User: The target is rabbit-family thiosulfate sulfurtransferase like domain containing 1: MAGGARAPSSAPTVSLPELRSLLAAGRARLFDVRSREEAAAGTIPGALNIPVSELESALQMEPAAFQARYSAQKPTLEEENLVFFCQMGRRGSQAAQLARKLGYTGARNYAGAYREWLEQQG

The starting nanobody, numbered sequentially, is: EVQLQASGGGLVQAGGSLRLSCAASGSDDDDFVMAWYRQSPGKERELVAKSTYGRTTYADSVKGRFTISNDAAKNTVDLQMNSLKPEDTAVYYCNAEVVTFRGGRLYGYEVWGQGTQVTVSS

In silico complex, binder last:
């Protein structure tokens, strides 16, 4: 069959149940790629805010520079559960694709995003 | 404000294929989800396929034949239409549900692209 393979057009995703499990086990790092204004108004507990517009720069920094700028350890290429999210899924998909292009093969999009999180957690 | 431009329609014989594409333009700060609708003469506009960057919904009449896909880097949504039938003849419209964050609040609006004619001859 395989009438012609299509290039992947979106990043792998994680569901809310899986995200909850990963967070409960301490096995995921969560990145809010919305604007700083959005994140300041509320985010998923434990998320590091890196707006999608600066994500490429952030992931290309030396680890010490990343630590200085974001007050967090830069993720390593081997980390398995790097989860990106935004408000409705678009910017999170963009972020996960970018991270994977840079070698972060554990990057995934929480496609339900902050809208789903609020609807089901709040 | 987000704007939509659709392309890819045309005339095709039954059993053939077409690919529709819709490109969104606007602020990178906005988040949105995109869908394809269609309208045949004398009928109501109906949802064909909707994508939320990892979740898809299809009208029953197109399941297994049509595939919606996103490209977050290009801000496009495509509809691959295979095994076309005369009943698929319609004007196809892309749609976006957009959210914007301003002044500490979310607000939303809907945008429609211009229709593109698909005609399937028997």
């Amino acid at each position: 069959m395989a009438g012609g393979a299509r290039a992947p057009s979106s990043a792998p995703t994680v569901s809310l149940p899986e995200l909850r499990s990963l967070l409960a086990a301490g096995r995921a790092r969560l990145f809010d790629v919305r604007s700083r204004e959005e994140a300041a108004a509320g985010t998923i507990p434990g998320a590091l805010n890196i707006p999608v517009s600066e994500l490429e720069s952030a992931l290309q920094m030396e680890p010490a520079a990343f630590q200085a700028r974001y007050s967090a350890q830069k993720p390593t290429l081997e980390e398995e559960n790097l989860v990106f999210f935004c408000q409705m899924g678009r910017r999170g998909s963009q972020a996960a694709q970018l991270a994977r292009k840079l070698g972060y093969t554990g990057a995934r999009n929480y496609a339900g995003a902050y809208r789903e999180w609020l609807e089901q957690q709040g | 404000e987000v704007q939509l431009q659709a392309s890819g329609g045309g005339l095709v014989q039954a059993g053939g294929s077409l690919r529709l594409s819709c490109a969104a333009s606007g602020s990178d700060d906005d988040d949105f989800v995109m869908a394809w609708y269609r309208q045949s003469p004398g009928k109501e506009r109906e949802l064909v396929a909707k994508s939320t960057y990892g979740r898809t919904t299809y009208a029953d009449s197109v399941k297994g034949r049509f595939t919606i896909s996103n490209d977050a880097a290009k801000n496009t949504v495509d509809l691959q239409m295979n095994s076309l039938k005369p009943e698929d003849t319609a004007v196809y419209y892309c749609n976006a549900e957009v959210v914007t964050f301003r002044g500490g609040r979310l607000y939303g609006y809907e945008v429609w692209g211009q229709g593109t004619q698909v005609t399937v001859s028997s």

Expert: All structures and binding effects discussed here are predictions, and none has been measured.

User: What happens with D28S and D31L in CDR1, together with R55Y in CDR2?

Expert: D28 makes a backbone hydrogen bond with target R90, and R55 a salt bridge with target E116. D31 hydrogen-bonds to the target's backbone at Q87, M88 and R90 and pairs with its R91. The mutant comes out far behind the starting design in the prediction, so the start remains the reference. No reliable binding arrangement emerges. Losing D31's polar network is a plausible cause, but the substitutions cannot be separated.

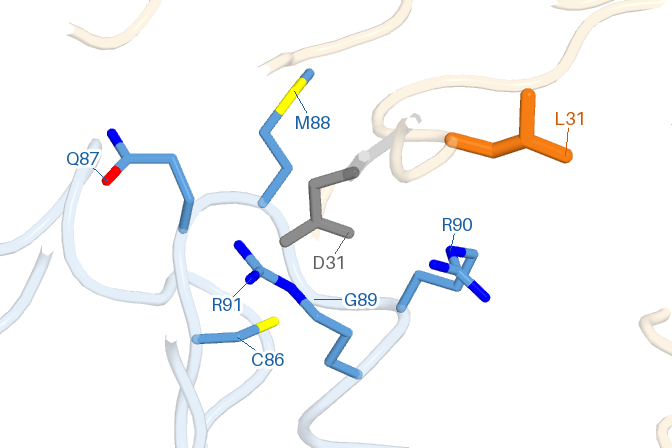
D31L is overlaid on the earlier pose beside target C86 to R91, with the old side chain gray, the new one orange and target residues blue. The close-ups each come from a single predicted structure, whose polar contacts are dashed; the text follows the consensus of the predictions, so the two can differ.

User: Y53 in CDR2 rests against target G89, R90 and S93. How does Y53L fare?

Expert: It is predicted to bind worse. Leucine leaves that patch and meets target E116, suggesting that the broad tyrosine ring fits there in a way a smaller, branched side chain cannot.

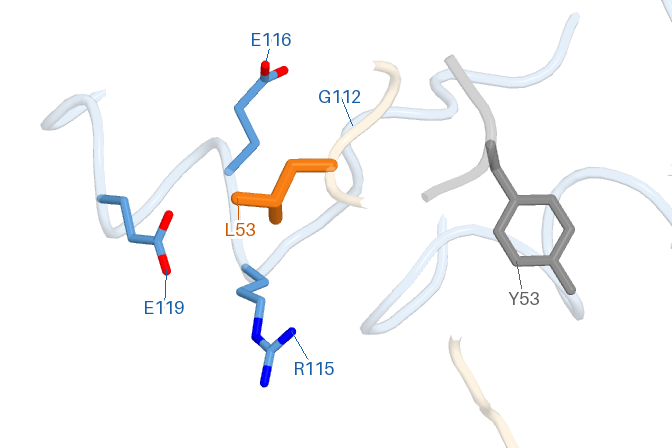
Y53L is shown near target G112, R115, E116 and E119, with the old binder overlaid on the new pose.

User: And V99A in CDR3, where valine lies against target Q87 and M88?

Expert: That is a predicted gain, and it becomes the reference. Alanine keeps only the M88 contact. The contacts alone do not explain the gain, though a smaller side chain may ease crowding.

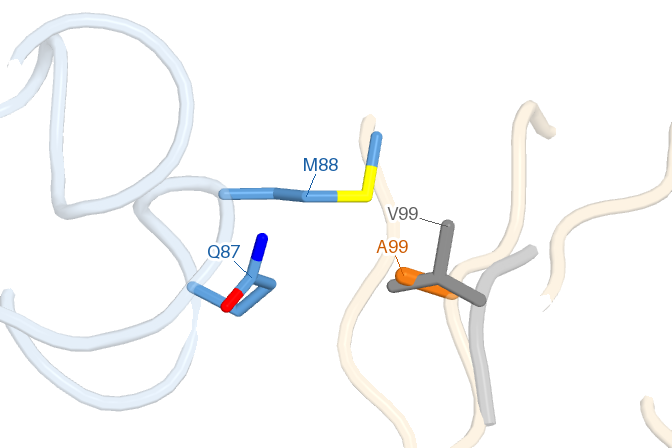
V99A is shown with target Q87 and M88.

User: What about S27Y, D31Y and Y53S together?

Expert: S27 in CDR1 only grazes target R90, while D31 and Y53 both engage the stretch around it. The mutant scores below the reference. The binder shifts: Y27 finds no lasting partner, Y31 lies against R90, and binder S53 just reaches target E116. Binder D30 takes over hydrogen bonds to the target's Q87 and M88 backbone, apparently without making up for the losses.

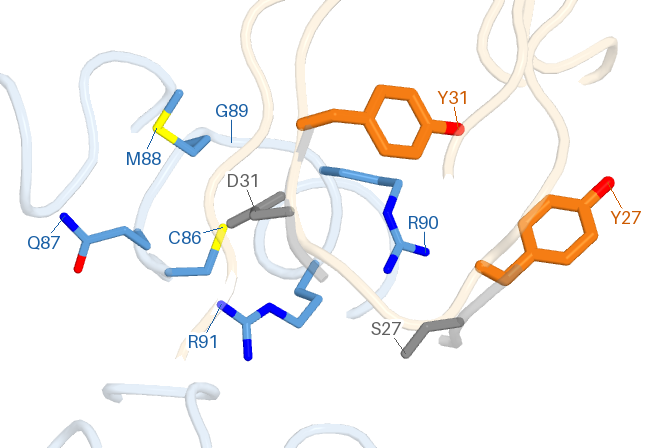
D31Y and S27Y are shown with target C86 to R91.

User: What does D31Y do alone, replacing the aspartate that bonds to that backbone and to target R91?

Expert: It brings a large predicted loss. Tyrosine keeps only a contact with target R90, while binder E97 loses target M88 and binder F101 loses target A41. A compact carboxylate probably suits this loop because it can accept hydrogen bonds from backbone NH groups while pairing with arginine, which a bulky neutral ring cannot match.

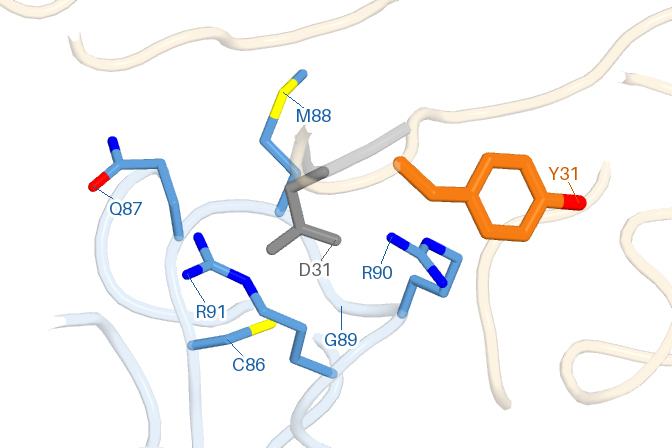
D31Y is shown beside target C86 to R91.

User: G108 in CDR3 has no lasting contact with the target. What does G108Y do?

Expert: It comes out ahead in the prediction and joins V99A in the reference. The tyrosine hydrogen-bonds to target Q87 and lies against M88 and R115. It likely fills unused space, offering a ring for packing and a hydroxyl for polar contact.

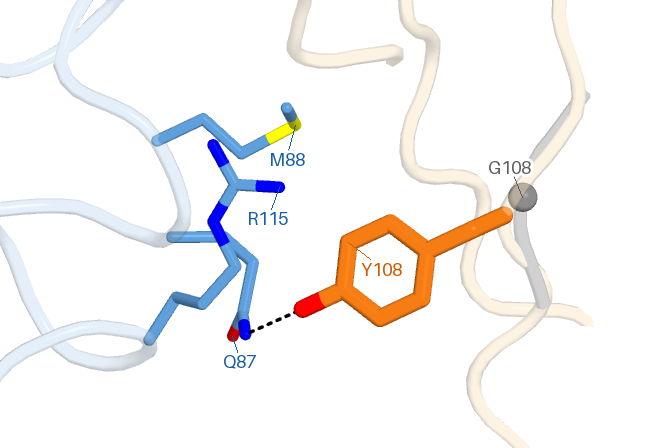
G108Y is shown with target Q87, M88 and R115.

User: How do D30T, T52S and F101I fare together?

Expert: D30 makes a backbone hydrogen bond with target R90, T52 in CDR2 brushes target A111, and F101 in CDR3 covers E37, E38 and A41 on a target helix. The combination is expected to hurt. T30 and S52 keep the old contacts, but I101 no longer reaches A41. That makes position 101 a suspect, though this mutant does not isolate it.

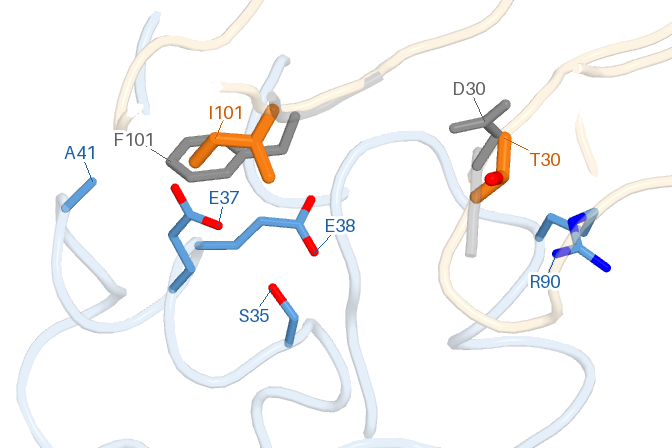
F101I and D30T are shown with target S35, E37, E38, A41 and R90.

User: What about E110D, at a CDR3 position with no stable target partner?

Expert: The prediction is essentially unchanged, so E110 stays. Aspartate also makes no lasting contact, and shortening an acid away from the interface probably matters little.

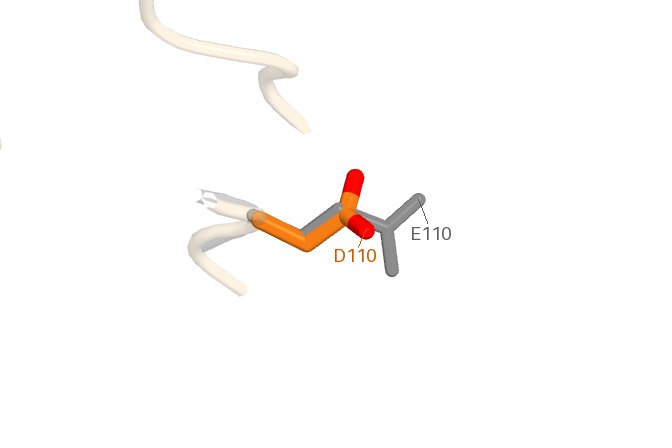
E110D is shown, with no target residue close enough to draw.

User: L106 in CDR3 touches target Q87. What happens with L106V?

Expert: It scores about level with the reference, which keeps L106. Valine still touches Q87, so either aliphatic side chain seems adequate.

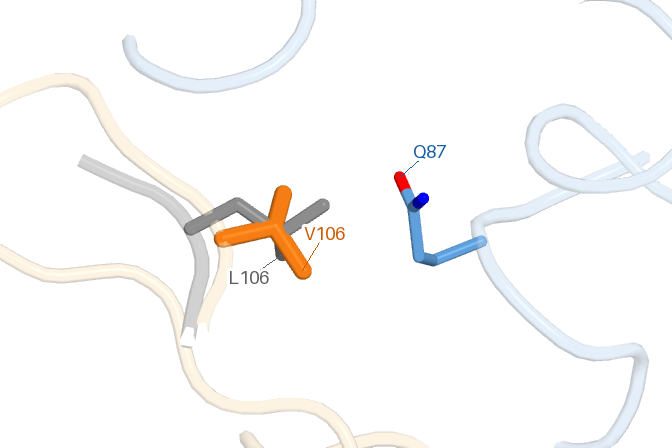
L106V is shown beside target Q87.

User: And F32N in CDR1 with G54A and R55S in CDR2?

Expert: F32 leans on target R90, G54 skims target S10 and T13, and R55 pairs with target E116. The mutant is predicted to bind better, and all three substitutions enter the reference. N32 only brushes target M88 and R90, A54 sits against target A111, and S55 has no stable partner.

Binder D31 gains a hydrogen bond to the target's R91 backbone. In the framework, A72 gains packing and a backbone hydrogen bond with R90, while N75 loses its hydrogen bond there. The binder may settle better around R90, but no single substitution can be credited.

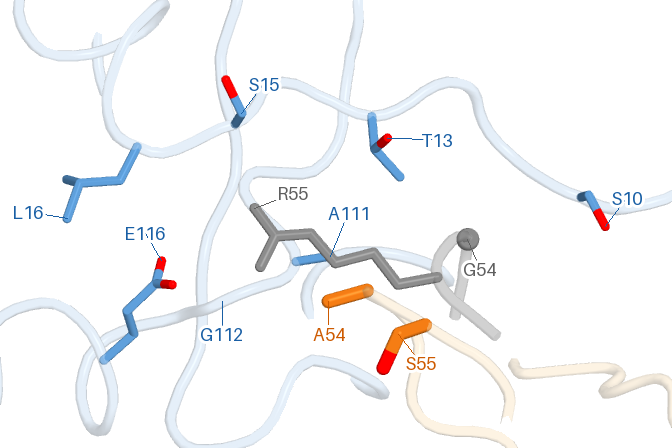
R55S and G54A are shown with target S10, T13, S15, L16, A111, G112 and E116.

User: What follows from A54T, A99V and Y108Q?

Expert: A54 touches target A111, A99 touches target M88, and Y108 engages target Q87, M88 and R115. The mutant scores far below the reference. T54 and V99 keep their partners, but Q108 has no persistent contact. Losing the tyrosine and restoring the less favored valine probably both contribute, and threonine's share is unknown.

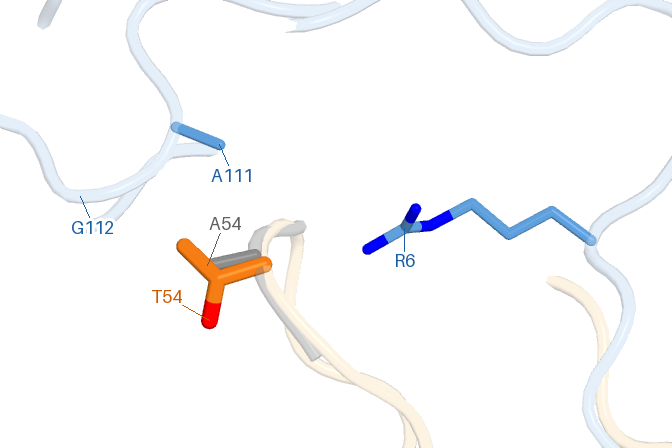
A54T is shown with target R6, A111 and G112.

User: How about D29Y in CDR1 with E97Y and F101H in CDR3?

Expert: D29 makes a backbone hydrogen bond with target R91, E97 touches target M88 and pairs with R115, and F101 covers the target helix at E37, E38 and A41. The predicted loss is large, and the complex cannot be modelled with confidence. Removing acids near target arginines while adding bulk may be responsible, but the individual effects are unresolved.

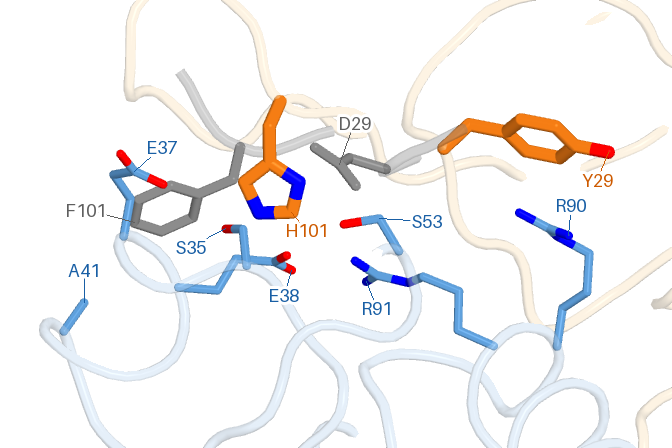
F101H and D29Y are overlaid on the earlier pose near target S35, E37, E38, A41, S53, R90 and R91.

User: D31 bonds to the target's backbone at Q87, M88, R90 and R91, and forms a salt bridge with R91. What does D31E do?

Expert: It comes out behind in the prediction. Glutamate keeps those interactions and even adds a hydrogen bond to the target's G89 backbone. However, binder D28 loses its bond with target R90, and framework R19 comes near the like-charged target R6. The longer side chain may nudge the binder out of place, so extra contacts need not mean a better fit.

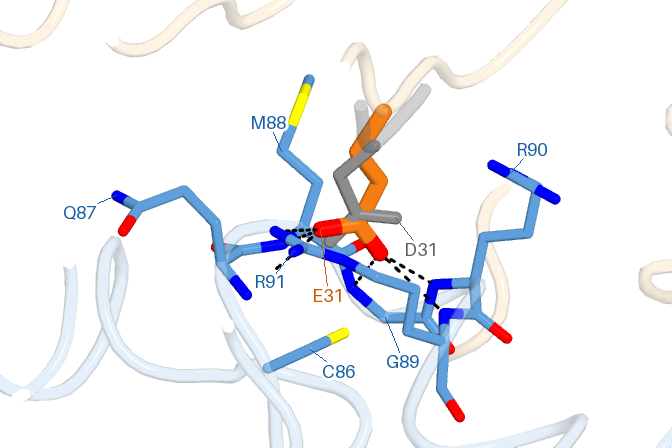
D31E is shown with target C86 to R91.

User: And D29N, given D29's backbone hydrogen bond with target R91?

Expert: The prediction hardly moves, and D29 stays. N29 only skims target S35, E38 and R91. Binder D28 switches its backbone bond from R90 to R91 and meets target V52 and S53, so the loop seems able to compensate.

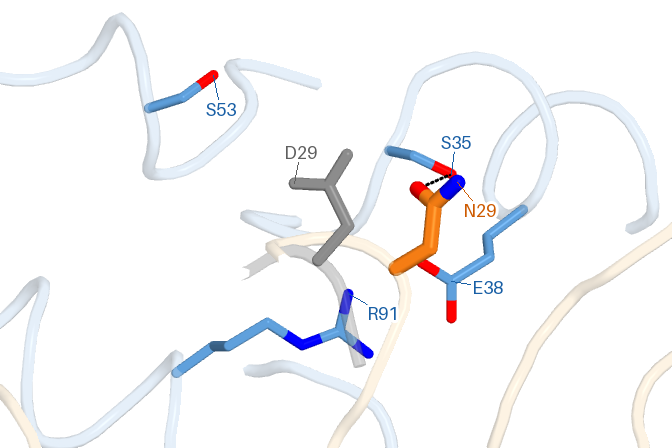
D29N is shown with target S35, E38, S53 and R91.

User: What does F101L do, where phenylalanine spans target E37, E38 and A41?

Expert: It is expected to hurt. Like isoleucine, leucine keeps E37 and E38 but misses A41. Binder D31 also loses its bond to the target's R91 backbone, and binder R19 nears target R6. Hydrophobicity alone seems insufficient without the ring's reach.

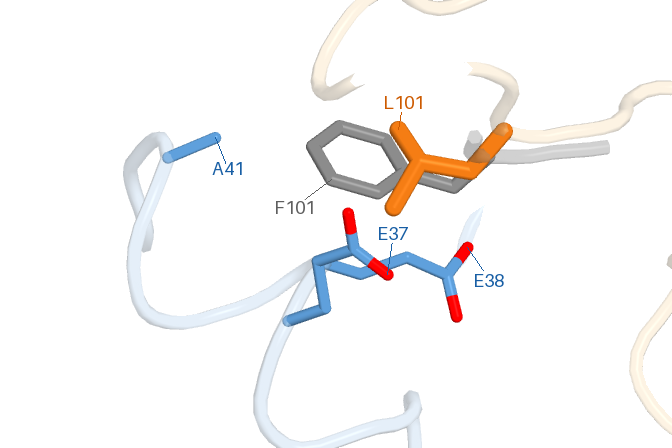
F101L is shown with target E37, E38 and A41.

User: N32 lightly touches target M88 and R90. How does N32R compare?

Expert: It scores below the reference. The arginine lies against target R90, bringing positive charges together. Binder N75 regains its hydrogen bond to R90, but binder A72 loses its own, along with its contacts to target S93 and Q94. Repulsion and bulk probably both disturb the fit.

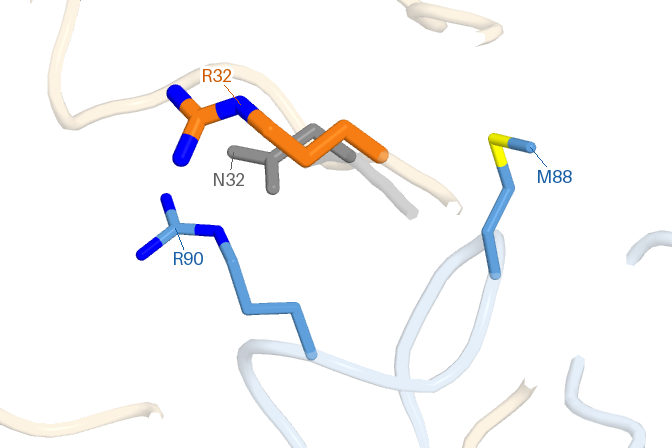
N32R is shown beside target M88 and R90.

User: What about Y108F, where tyrosine hydrogen-bonds to target Q87 and rests on M88 and R115?

Expert: The mutant is predicted to bind worse. Phenylalanine only grazes M88, binder E97 loses its M88 contact, and binder D31 loses its bond to the target's R91 backbone. Since only the hydroxyl is removed, its hydrogen bond likely holds the ring in position.

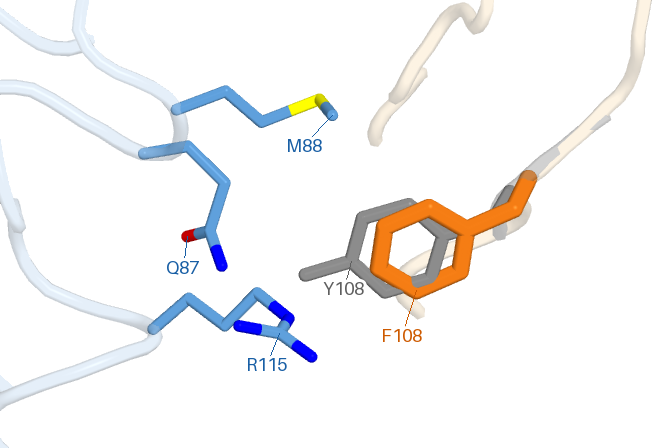
Y108F is shown with target Q87, M88 and R115.

User: And F101N, putting a polar side chain where the ring meets target E37, E38 and A41?

Expert: That is a predicted loss. Asparagine retains only E38, although binder D31 gains a bond to the target's G89 backbone. As with leucine, the smaller side chain probably covers too little of the helix.

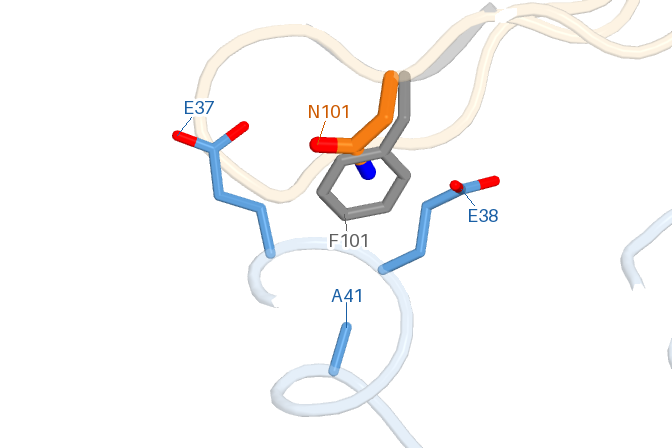
F101N is shown with target E37, E38 and A41.

User: Which design is best overall?

Expert: The reference carrying F32N, G54A, R55S, V99A and G108Y. It comes out far ahead of the start in the prediction, and its interface is modelled with confidence.

Its sequence is: EVQLQASGGGLVQAGGSLRLSCAASGSDDDDNVMAWYRQSPGKERELVAKSTYASTTYADSVKGRFTISNDAAKNTVDLQMNSLKPEDTAVYYCNAEVATFRGGRLYYYEVWGQGTQVTVSS

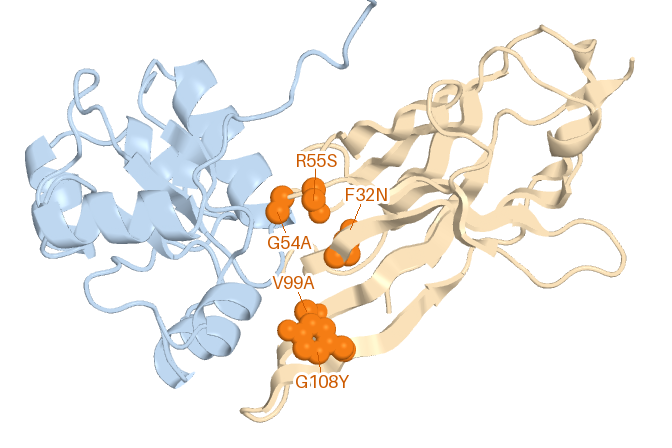
The final complex is shown with the target pale blue, the binder pale orange and the side chains that differ from the start as orange spheres.

User: What does this target want from a binder?

Expert: The predictions favor a binder built around the target's C86 to R91 stretch. Binder position 31 is best served by aspartate, which bonds to that backbone and pairs with R91, while positions 28 to 30 add backbone hydrogen bonds. Tyrosine suits position 53, against target G89, R90 and S93, and position 108, where both ring and hydroxyl appear to matter. Phenylalanine at 101 spans the target helix out to A41, and alanine is preferred to valine at 99, beside target M88. Binder E97 and A72 add contacts, but neither is tested alone. N32, A54 and S55 are favored as a set.

The predictions argue against a longer or bulkier side chain at 31, arginine at 32 beside target R90, smaller replacements for the rings at 53 and 101, and removing the hydroxyl at 108. Conservative substitutions at 29, 106 and 110 make little predicted difference.